Fitting an antibody to a UPF0033 domain

The site on this target, a UPF0033 domain-containing protein from Bacillota, posed a problem of mixed chemistry. Nonpolar side chains lay close to acidic groups and exposed loop backbone. Covering a nonpolar surface releases water favorably, but covering a polar group carries a cost unless its hydrogen bonds are replaced.

Target sequence: MNKRFIDCLGEMCPIPVIKAEEEFKKLNPGESFVLETDHSCAPLFIKKQLKKYKCKIKVKEVDFGIWQVTVEKC

Starting antibody Fv: VH: QVQLVQSGAEVKKPGASVKVSCKASGYNFLSSLMNWMRQAPGQGLEWMGWIYQKLGLETYADKFQGRVTFTLDTSISTAYMELSRLRSDDTAVYYCARIGDFEIPEFYWGQGTLVTVSS VL: DVVMTQSPLSLPVTLGQPASISCRSSQSLLGSKGKNRLHWYLQKPGQSPQLLIYLASNRASGVPDRFSGSGSGTDFTLKISRVEAEDVGVYYCMQTVNATWTFGQGTKLEIK

A model of the two together, with the target as the first chain:
Amino acid sequence: MNKRFIDCLGEMCPIPVIKAEEEFKKLNPGESFVLETDHSCAPLFIKKQLKKYKCKIKVKEVDFGIWQVTVEKC
Amino acid sequence: QVQLVQSGAEVKKPGASVKVSCKASGYNFLSSLMNWMRQAPGQGLEWMGWIYQKLGLETYADKFQGRVTFTLDTSISTAYMELSRLRSDDTAVYYCARIGDFEIPEFYWGQGTLVTVSS
Amino acid sequence: DVVMTQSPLSLPVTLGQPASISCRSSQSLLGSKGKNRLHWYLQKPGQSPQLLIYLASNRASGVPDRFSGSGSGTDFTLKISRVEAEDVGVYYCMQTVNATWTFGQGTKLEIK
């Protein structure tokens, strides 16, 4: 039931990717986190960086210019 | 402390390419944002883009998109900037400049590399 | 990319007098957390640019309090309350609101 939330509002594109990969490495299979960003390049960079892992990634624009990236470890 | 040592001056013909190196020491090469800038004689600063050293992620200014490439050799803590299809108005001093804090963009500059493009 | 426009481009000033430099952006620099991603730098003759003000109004370490920054959104101002000889150089605003960053054209401050 504990879905981690990572607040990256105001953080430029490299920072959300760093935090996403660090959090992913802490996950057990089946666990997930949500990362929130206001930089449109961050979801793309997260997908690119985490492509090498077994994971499911969903991106949702939850408000104008605000995206949530959900990552689940498989 | 932090040092960025760049390769030496270059003289190029129009249409050629140039590759400038920037060797870093005195900080964690992977946890820093490396910027490339240029300044033509008597002109203002131009930001060319950055590369995030740890992940090799890069972004380029629109003006240079398609002509510039940033690369890294992490084994020797060296960043590279390659600019292709050179024109005479690319004559400038090219700088690498790093930041480690993304809220407070305090740059640590290399010594600069003069690139002269002439016929 | 965001266009940054400075005025004036040349600023002769009498020692001890105030100076003001304007910076305008083609889009808002105000982030979702209320921070204006606008910074000011000084490039003294023969030197690398140094950070003066970050996030519109915060003085960097070691910067005298005669320097102040203000503004929000698209309009920003750097003020020097009393110009000293060491203040000569080229002043740049720079934005970091998006992945691509942009310098203004520079304002050359000279003692008249």

All structures and outcomes were computed rather than measured, with the effect of each change inferred from a modelled complex. The prefixes H: and L: mark the antibody's heavy and light chains, target residues have no prefix, and numbering is sequential along each chain. Each round was compared with the working design, the best so far, and only improvements were carried forward.

Round 1 made H:Phe102Val in CDR-H3, where the phenylalanine lay against Met12 and Ile15. The change was worth a look because it was predicted to impair binding. The variant could not be placed reliably on the target, so its contacts were unknown, but valine may have been too short to cover this nonpolar patch.

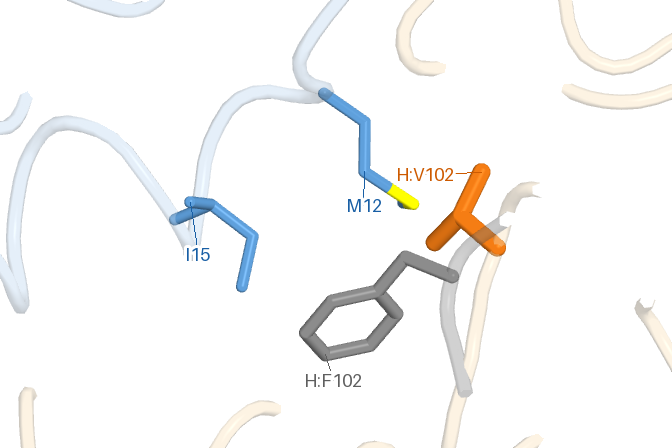
H:Phe102Val laid onto the earlier design's pose, with the old side chain gray, the new one orange, and target Met12 and Ile15 blue. Dashes in these pictures mark polar contacts in a single prediction; only those that persist from model to model count as bonds in the text.

Round 2 combined L:Gly31Lys and L:Arg37Phe in CDR-L1. The glycine had no consistent partner, while the arginine touched Gly10 and hydrogen-bonded to its backbone. The variant was predicted to be far better able to bind, and it became the working design. L:Lys31 bonded to the Asp38 backbone and lay against Asp38 and His39, while L:Phe37 met Met12 and His39. Nearby, L:Lys33 and L:Lys35 gained hydrogen bonds to the backbone of Leu9 and Gly10, respectively. The whole loop seemed to fit more closely, though neither change could be credited alone.

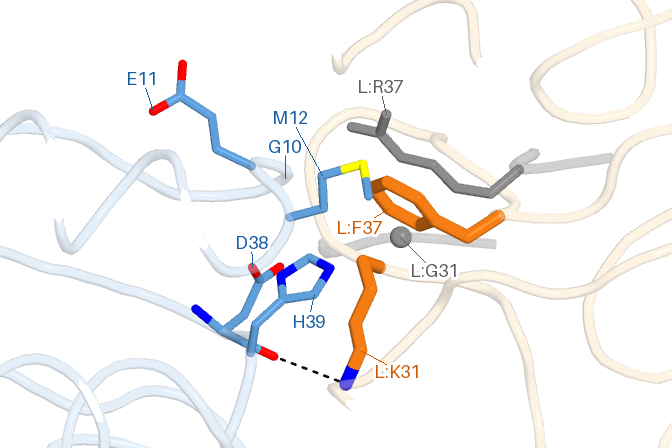
L:Gly31Lys and L:Arg37Phe with target Gly10, Met12, Asp38 and His39.

Round 3 made H:Leu57Gln in CDR-H2, replacing a leucine that touched Val17 and Phe45. The prediction was a poorer binder. Glutamine stayed against Phe45 and bonded to its backbone but lost Val17, and L:Ala99 lost Phe45. The new hydrogen bond apparently did not repay the lost nonpolar contact.

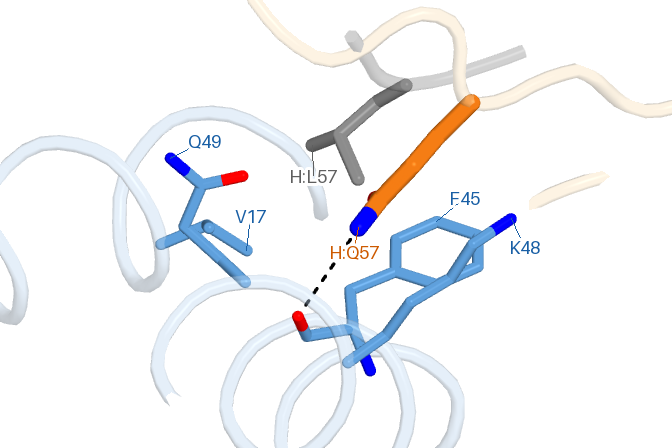
H:Leu57Gln with target Val17, Phe45, Lys48 and Gln49.

Round 4 made H:Phe102Leu, where the ring now touched Pro14, Ile15 and Ile18. The change was notable for leaving predicted binding about the same. Leucine kept Pro14 and Ile15, while H:Trp50 gained Pro14 and H:Leu55 gained Glu21. A ring seemed unnecessary here, provided the side chain reached farther than valine.

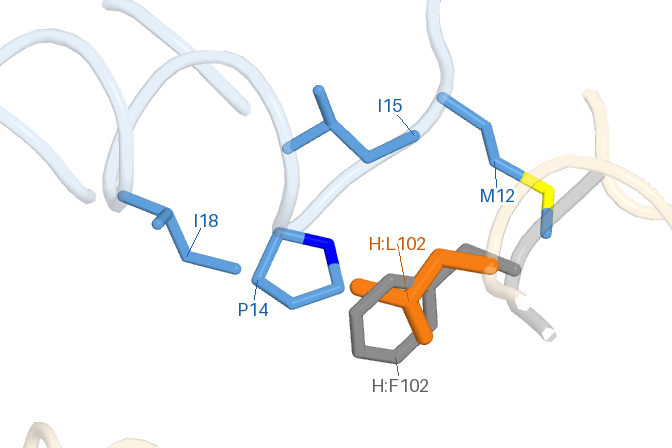
H:Phe102Leu with target Met12, Pro14, Ile15 and Ile18.

Round 5 made L:Thr96Asn in CDR-L3, where threonine only grazed Met12. The variant was expected to be about as able to bind as the working design. Asparagine rested more fully on Met12, but a polar amide probably gained little from a nonpolar neighbor.

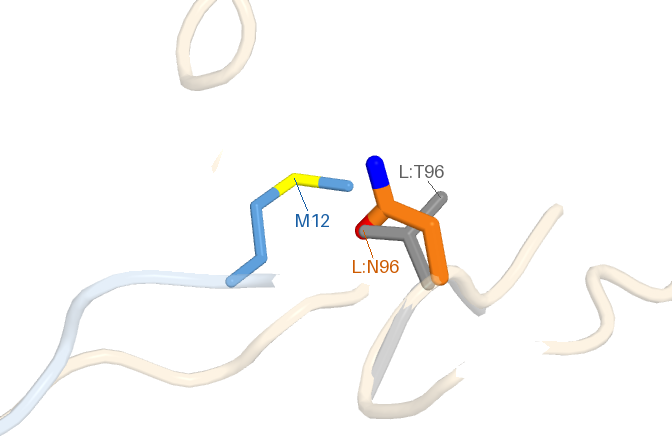
L:Thr96Asn beside target Met12.

Round 6 made L:Ser32Asn. The serine touched Leu9 and hydrogen-bonded to Asp38 through both backbone and side chain. The prediction was a binder on par with the working design. Asparagine preserved these interactions, which probably explained the tolerance, although L:Lys33 lost its bond to Leu9.

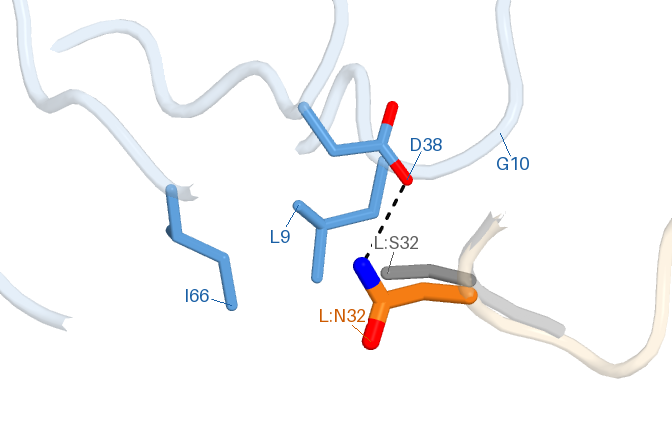
L:Ser32Asn with target Leu9, Gly10, Asp38 and Ile66.

Round 7 made L:Ser32Asp, replacing the same serine beside Leu9 and Asp38. The change deserved attention because it greatly impaired predicted binding. The Leu9 contact and the backbone bond survived, but the side-chain bond to Asp38 did not. Unlike serine and asparagine, ionized aspartate has no side-chain hydrogen to donate, and its charge probably repelled Asp38.

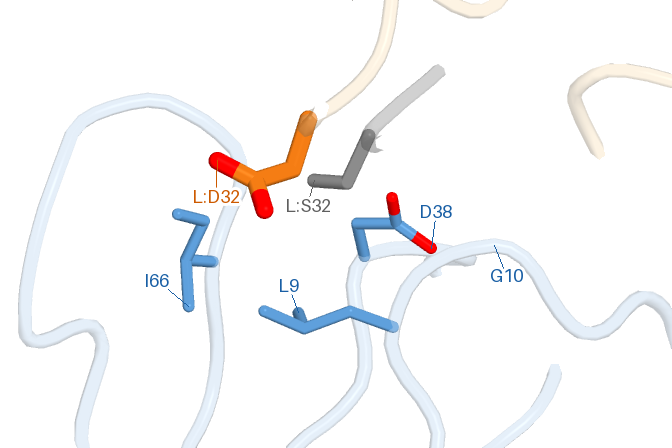
L:Ser32Asp with target Leu9, Gly10, Asp38 and Ile66.

Round 8 paired L:Lys31Arg with L:Trp101Tyr. The lysine bonded to the Asp38 backbone and touched His39, and the tryptophan rested on Met12. The variant was predicted to bind about equally well. Arginine reproduced the lysine's contacts, as suited another long, positive donor. Tyrosine only brushed Met12, suggesting some latitude at L:101.

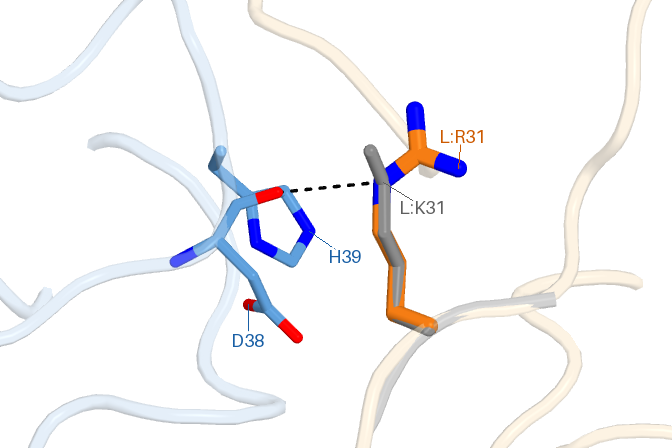
L:Lys31Arg with target Asp38 and His39.

Round 9 paired L:Lys31Val, again beside Asp38 and His39, with L:Ala99Leu, where alanine touched Cys41 and Phe45. The prediction was a far poorer binder. Valine touched Gly10 and His39 but lacked the bond to Asp38, and L:Lys33 and L:Lys35 lost their bonds to the target backbone. Leucine kept the alanine's partners. Disrupted CDR-L1 bonding was a plausible cause, though crowding by leucine could not be excluded.

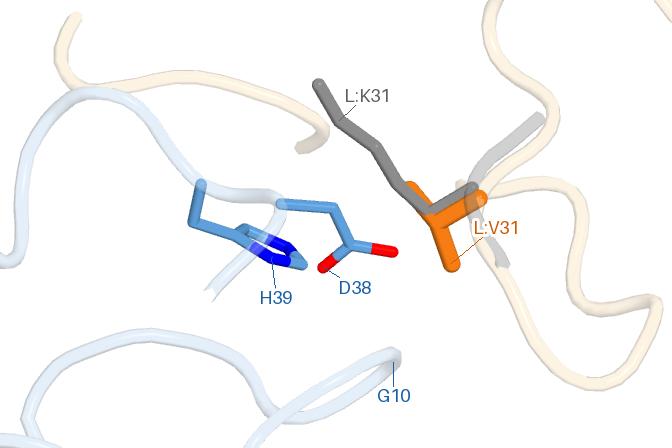
L:Lys31Val with target Gly10, Asp38 and His39.

Round 10 made H:Leu55Phe, where leucine touched the helical residues Val17, Ile18 and Gln49. The change merited a look because it improved predicted binding, and it entered the working design. Phenylalanine kept those partners and added Glu21, while H:Leu57 gained Lys48. The broader side chain probably covered the helices more completely.

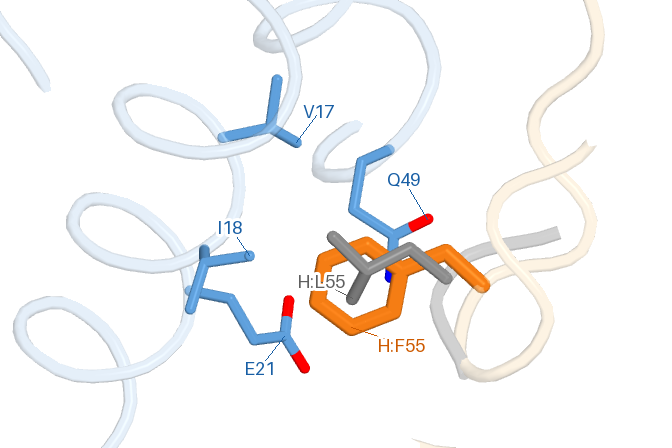
H:Leu55Phe with target Val17, Ile18, Glu21 and Gln49.

Round 11 made H:Tyr52Phe, removing the hydroxyl from a ring that lay on Ile18. The variant was expected to be about as able to bind. Phenylalanine touched Pro14 and Ile18, and L:Asn98 gained a hydrogen bond to Ser40. The hydroxyl appeared to contribute little.

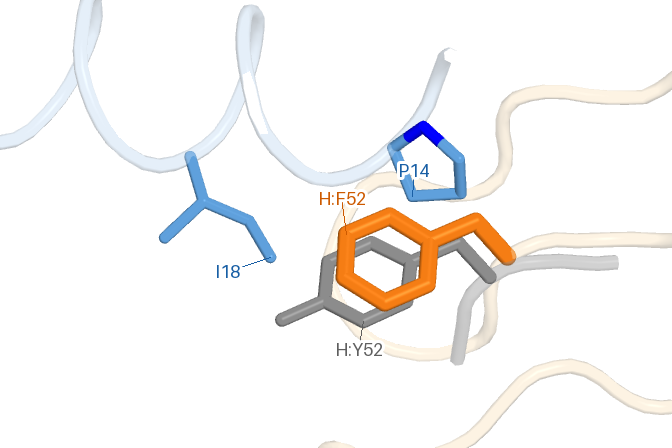
H:Tyr52Phe with target Pro14 and Ile18.

Round 12 combined H:Tyr52Pro and L:Thr96Asn, replacing the ring on Ile18 and the threonine at the edge of Met12. The prediction was a much poorer binder, with no dependable placement from which to read contacts. Because L:Thr96Asn had been tolerated earlier, suspicion fell on proline, which has little reach and may have distorted CDR-H2.

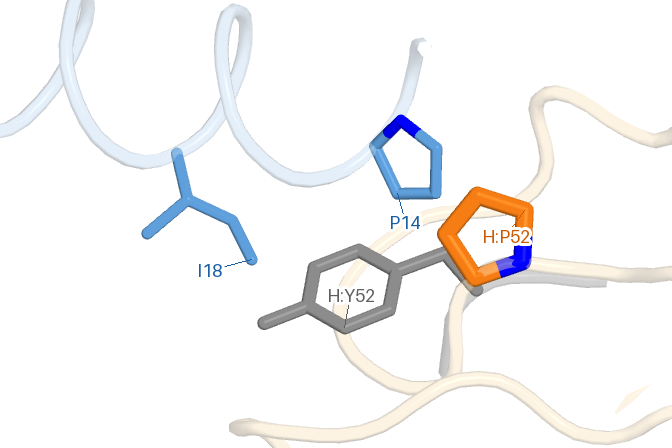
H:Tyr52Pro with target Pro14 and Ile18.

Round 13 combined H:Phe55Asn and L:Ala99Leu. The phenylalanine spanned Val17, Ile18, Glu21 and Gln49, and the alanine touched Cys41 and Phe45. The pair was instructive because it sharply impaired predicted binding. Asparagine retained only Gln49, to which it hydrogen-bonded, while leucine kept the alanine's partners. Lost nonpolar coverage was a likely cause, but L:Ala99Leu, never tested alone, may have contributed.

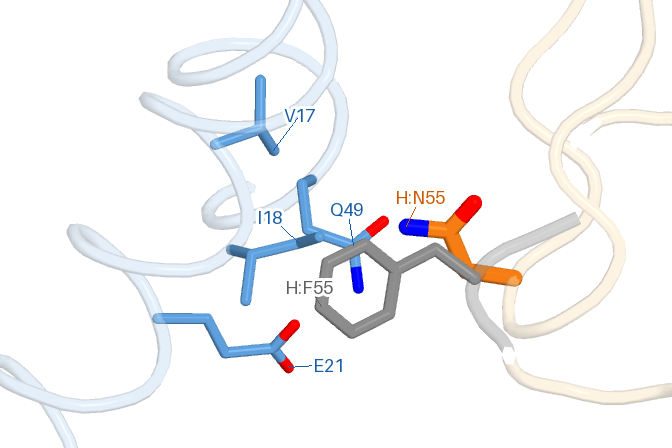
H:Phe55Asn with target Val17, Ile18, Glu21 and Gln49.

Round 14 combined H:Tyr52Leu and H:Phe102Leu. Both rings touched Ile18, and H:Phe102 also covered Pro14 and Ile15. The variant was predicted to bind about as well as the working design. H:Leu52 met Pro14 and Ile18, H:Leu102 met Pro14 and Ile15, and L:Thr96 settled against Met12. Nonpolar bulk seemed to matter more than aromaticity at both positions.

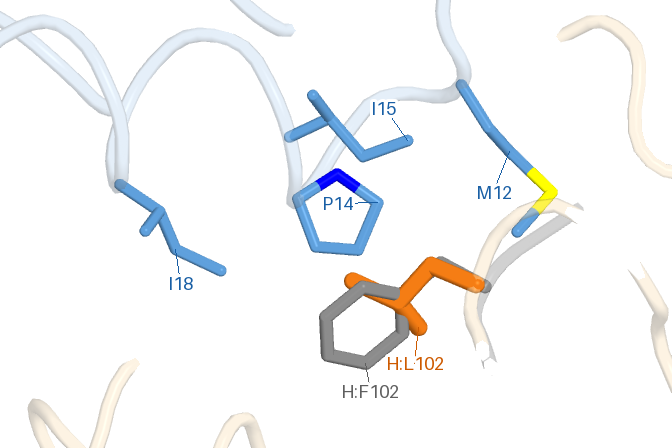
H:Phe102Leu with target Met12, Pro14, Ile15 and Ile18.

Round 15 made H:Gln53Pro at a CDR-H2 position with no lasting target contact. The prediction was a better binder, and the change was kept. Proline had no regular partner either, but L:Asn98 gained hydrogen bonds to the backbone and side chain of Ser40, while L:Ala99 lost Cys41. Local contacts did not explain the gain, although proline may have stiffened the loop in a favorable shape.

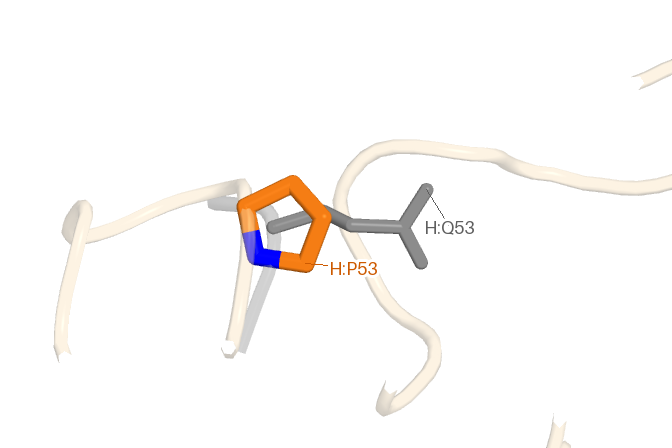
H:Gln53Pro, with no target residue close enough to draw.

Round 16 made H:Asn28Thr in CDR-H1, where asparagine had no stable contact with the target. The change was of interest for leaving predicted binding essentially unmoved. Threonine also found no partner, so the position probably lay outside the interface.

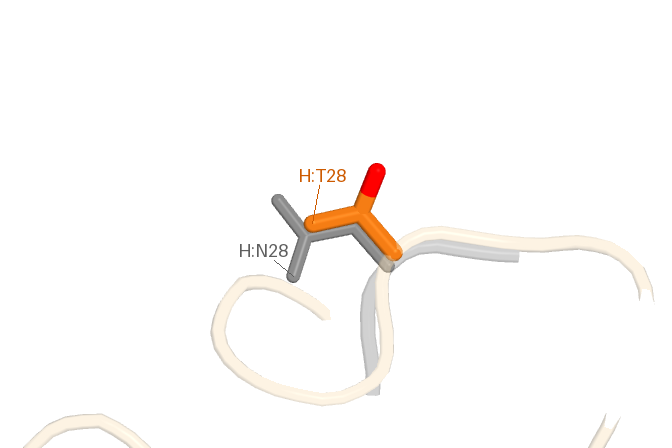
H:Asn28Thr, with no target residue close enough to draw.

Round 17 combined H:Leu33Val and H:Glu103Tyr. The leucine rested on Pro14, and the glutamate skimmed Met12 and Ile15. The variant was expected to be less able to bind. Valine kept Pro14, tyrosine met Glu11 and Ile15, and L:Phe37 gained Gly10, but L:Asn98 lost its bond to the Ser40 backbone. That loss may have outweighed the added contact, though the two changes could not be separated.

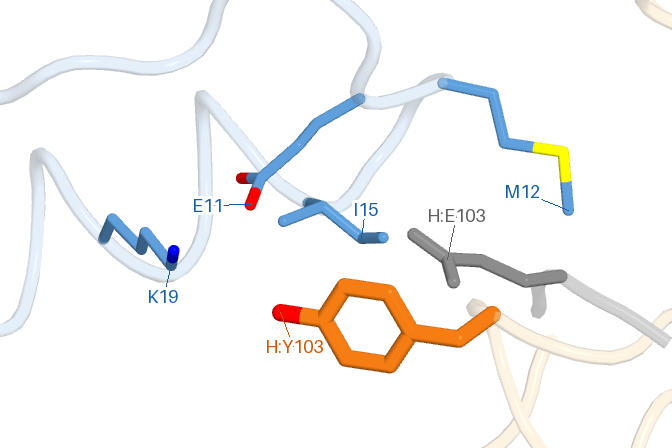
H:Glu103Tyr with target Glu11, Met12, Ile15 and Lys19.

Round 18 made L:Lys35Asn, replacing the lysine that bonded to the Gly10 backbone. The prediction was a poorer binder. Asparagine made no persistent contact, L:Ser32 lost Leu9, and L:Phe37 lost Met12. The shorter side chain probably could not reach Gly10, loosening the neighboring parts of the loop.

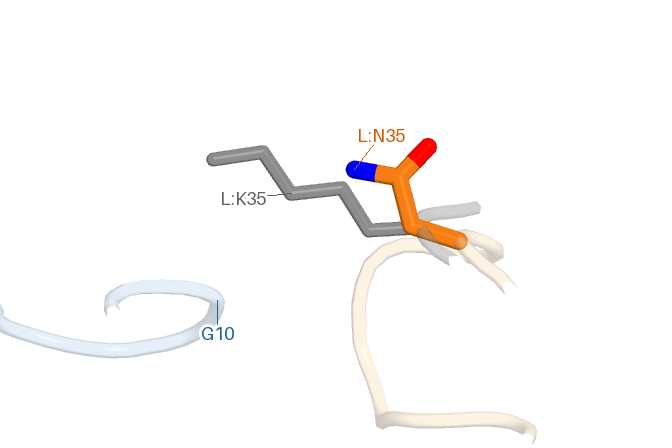
L:Lys35Asn beside target Gly10.

The highest-ranked design in the series carried L:Gly31Lys, L:Arg37Phe, H:Leu55Phe and H:Gln53Pro. It was predicted to bind far better than the starting antibody, and its interface was modelled with confidence.

Final antibody Fv: VH: QVQLVQSGAEVKKPGASVKVSCKASGYNFLSSLMNWMRQAPGQGLEWMGWIYPKFGLETYADKFQGRVTFTLDTSISTAYMELSRLRSDDTAVYYCARIGDFEIPEFYWGQGTLVTVSS VL: DVVMTQSPLSLPVTLGQPASISCRSSQSLLKSKGKNFLHWYLQKPGQSPQLLIYLASNRASGVPDRFSGSGSGTDFTLKISRVEAEDVGVYYCMQTVNATWTFGQGTKLEIK

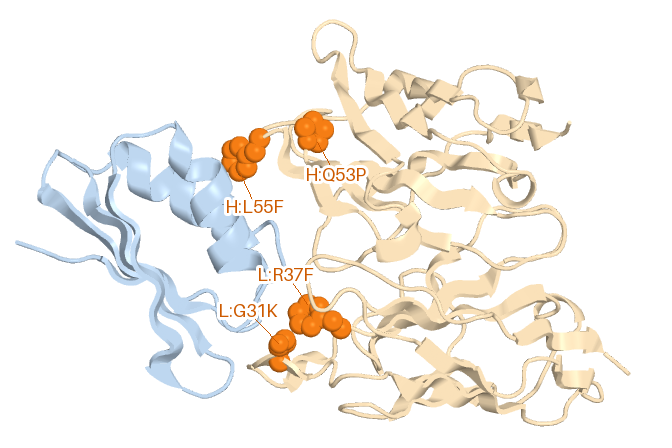
The whole final complex, with the target pale blue, the antibody pale orange, and side chains that differ from the start as orange spheres.

On the heavy chain, the predictions favored substantial nonpolar side chains over Pro14 and the helical residues Ile15, Val17, Ile18 and Phe45. Phenylalanine did best at H:55, and leucine surpassed glutamine at H:57. Tyrosine, phenylalanine or leucine served at H:52, and phenylalanine or leucine at H:102. Proline was favored at H:53, which had no direct partner.

On the light chain, they favored hydrogen-bond donors facing the target's loops: lysine or arginine at L:31 and serine or asparagine at L:32 for Asp38, and lysine at L:35 for Gly10. The best design also set L:Phe37 against Met12 and His39, bonded L:Asn98 to Ser40, and formed a salt bridge from L:Lys33 to Asp7.

The predictions disfavored a negative charge at L:32, a shortened donor at L:35, valine at H:102, and trading nonpolar coverage of the helices for a hydrogen bond. Proline at H:52, asparagine at H:55, valine at L:31 and leucine at L:99 also looked best avoided, as did H:Val33 with H:Tyr103, though that evidence came only from paired changes.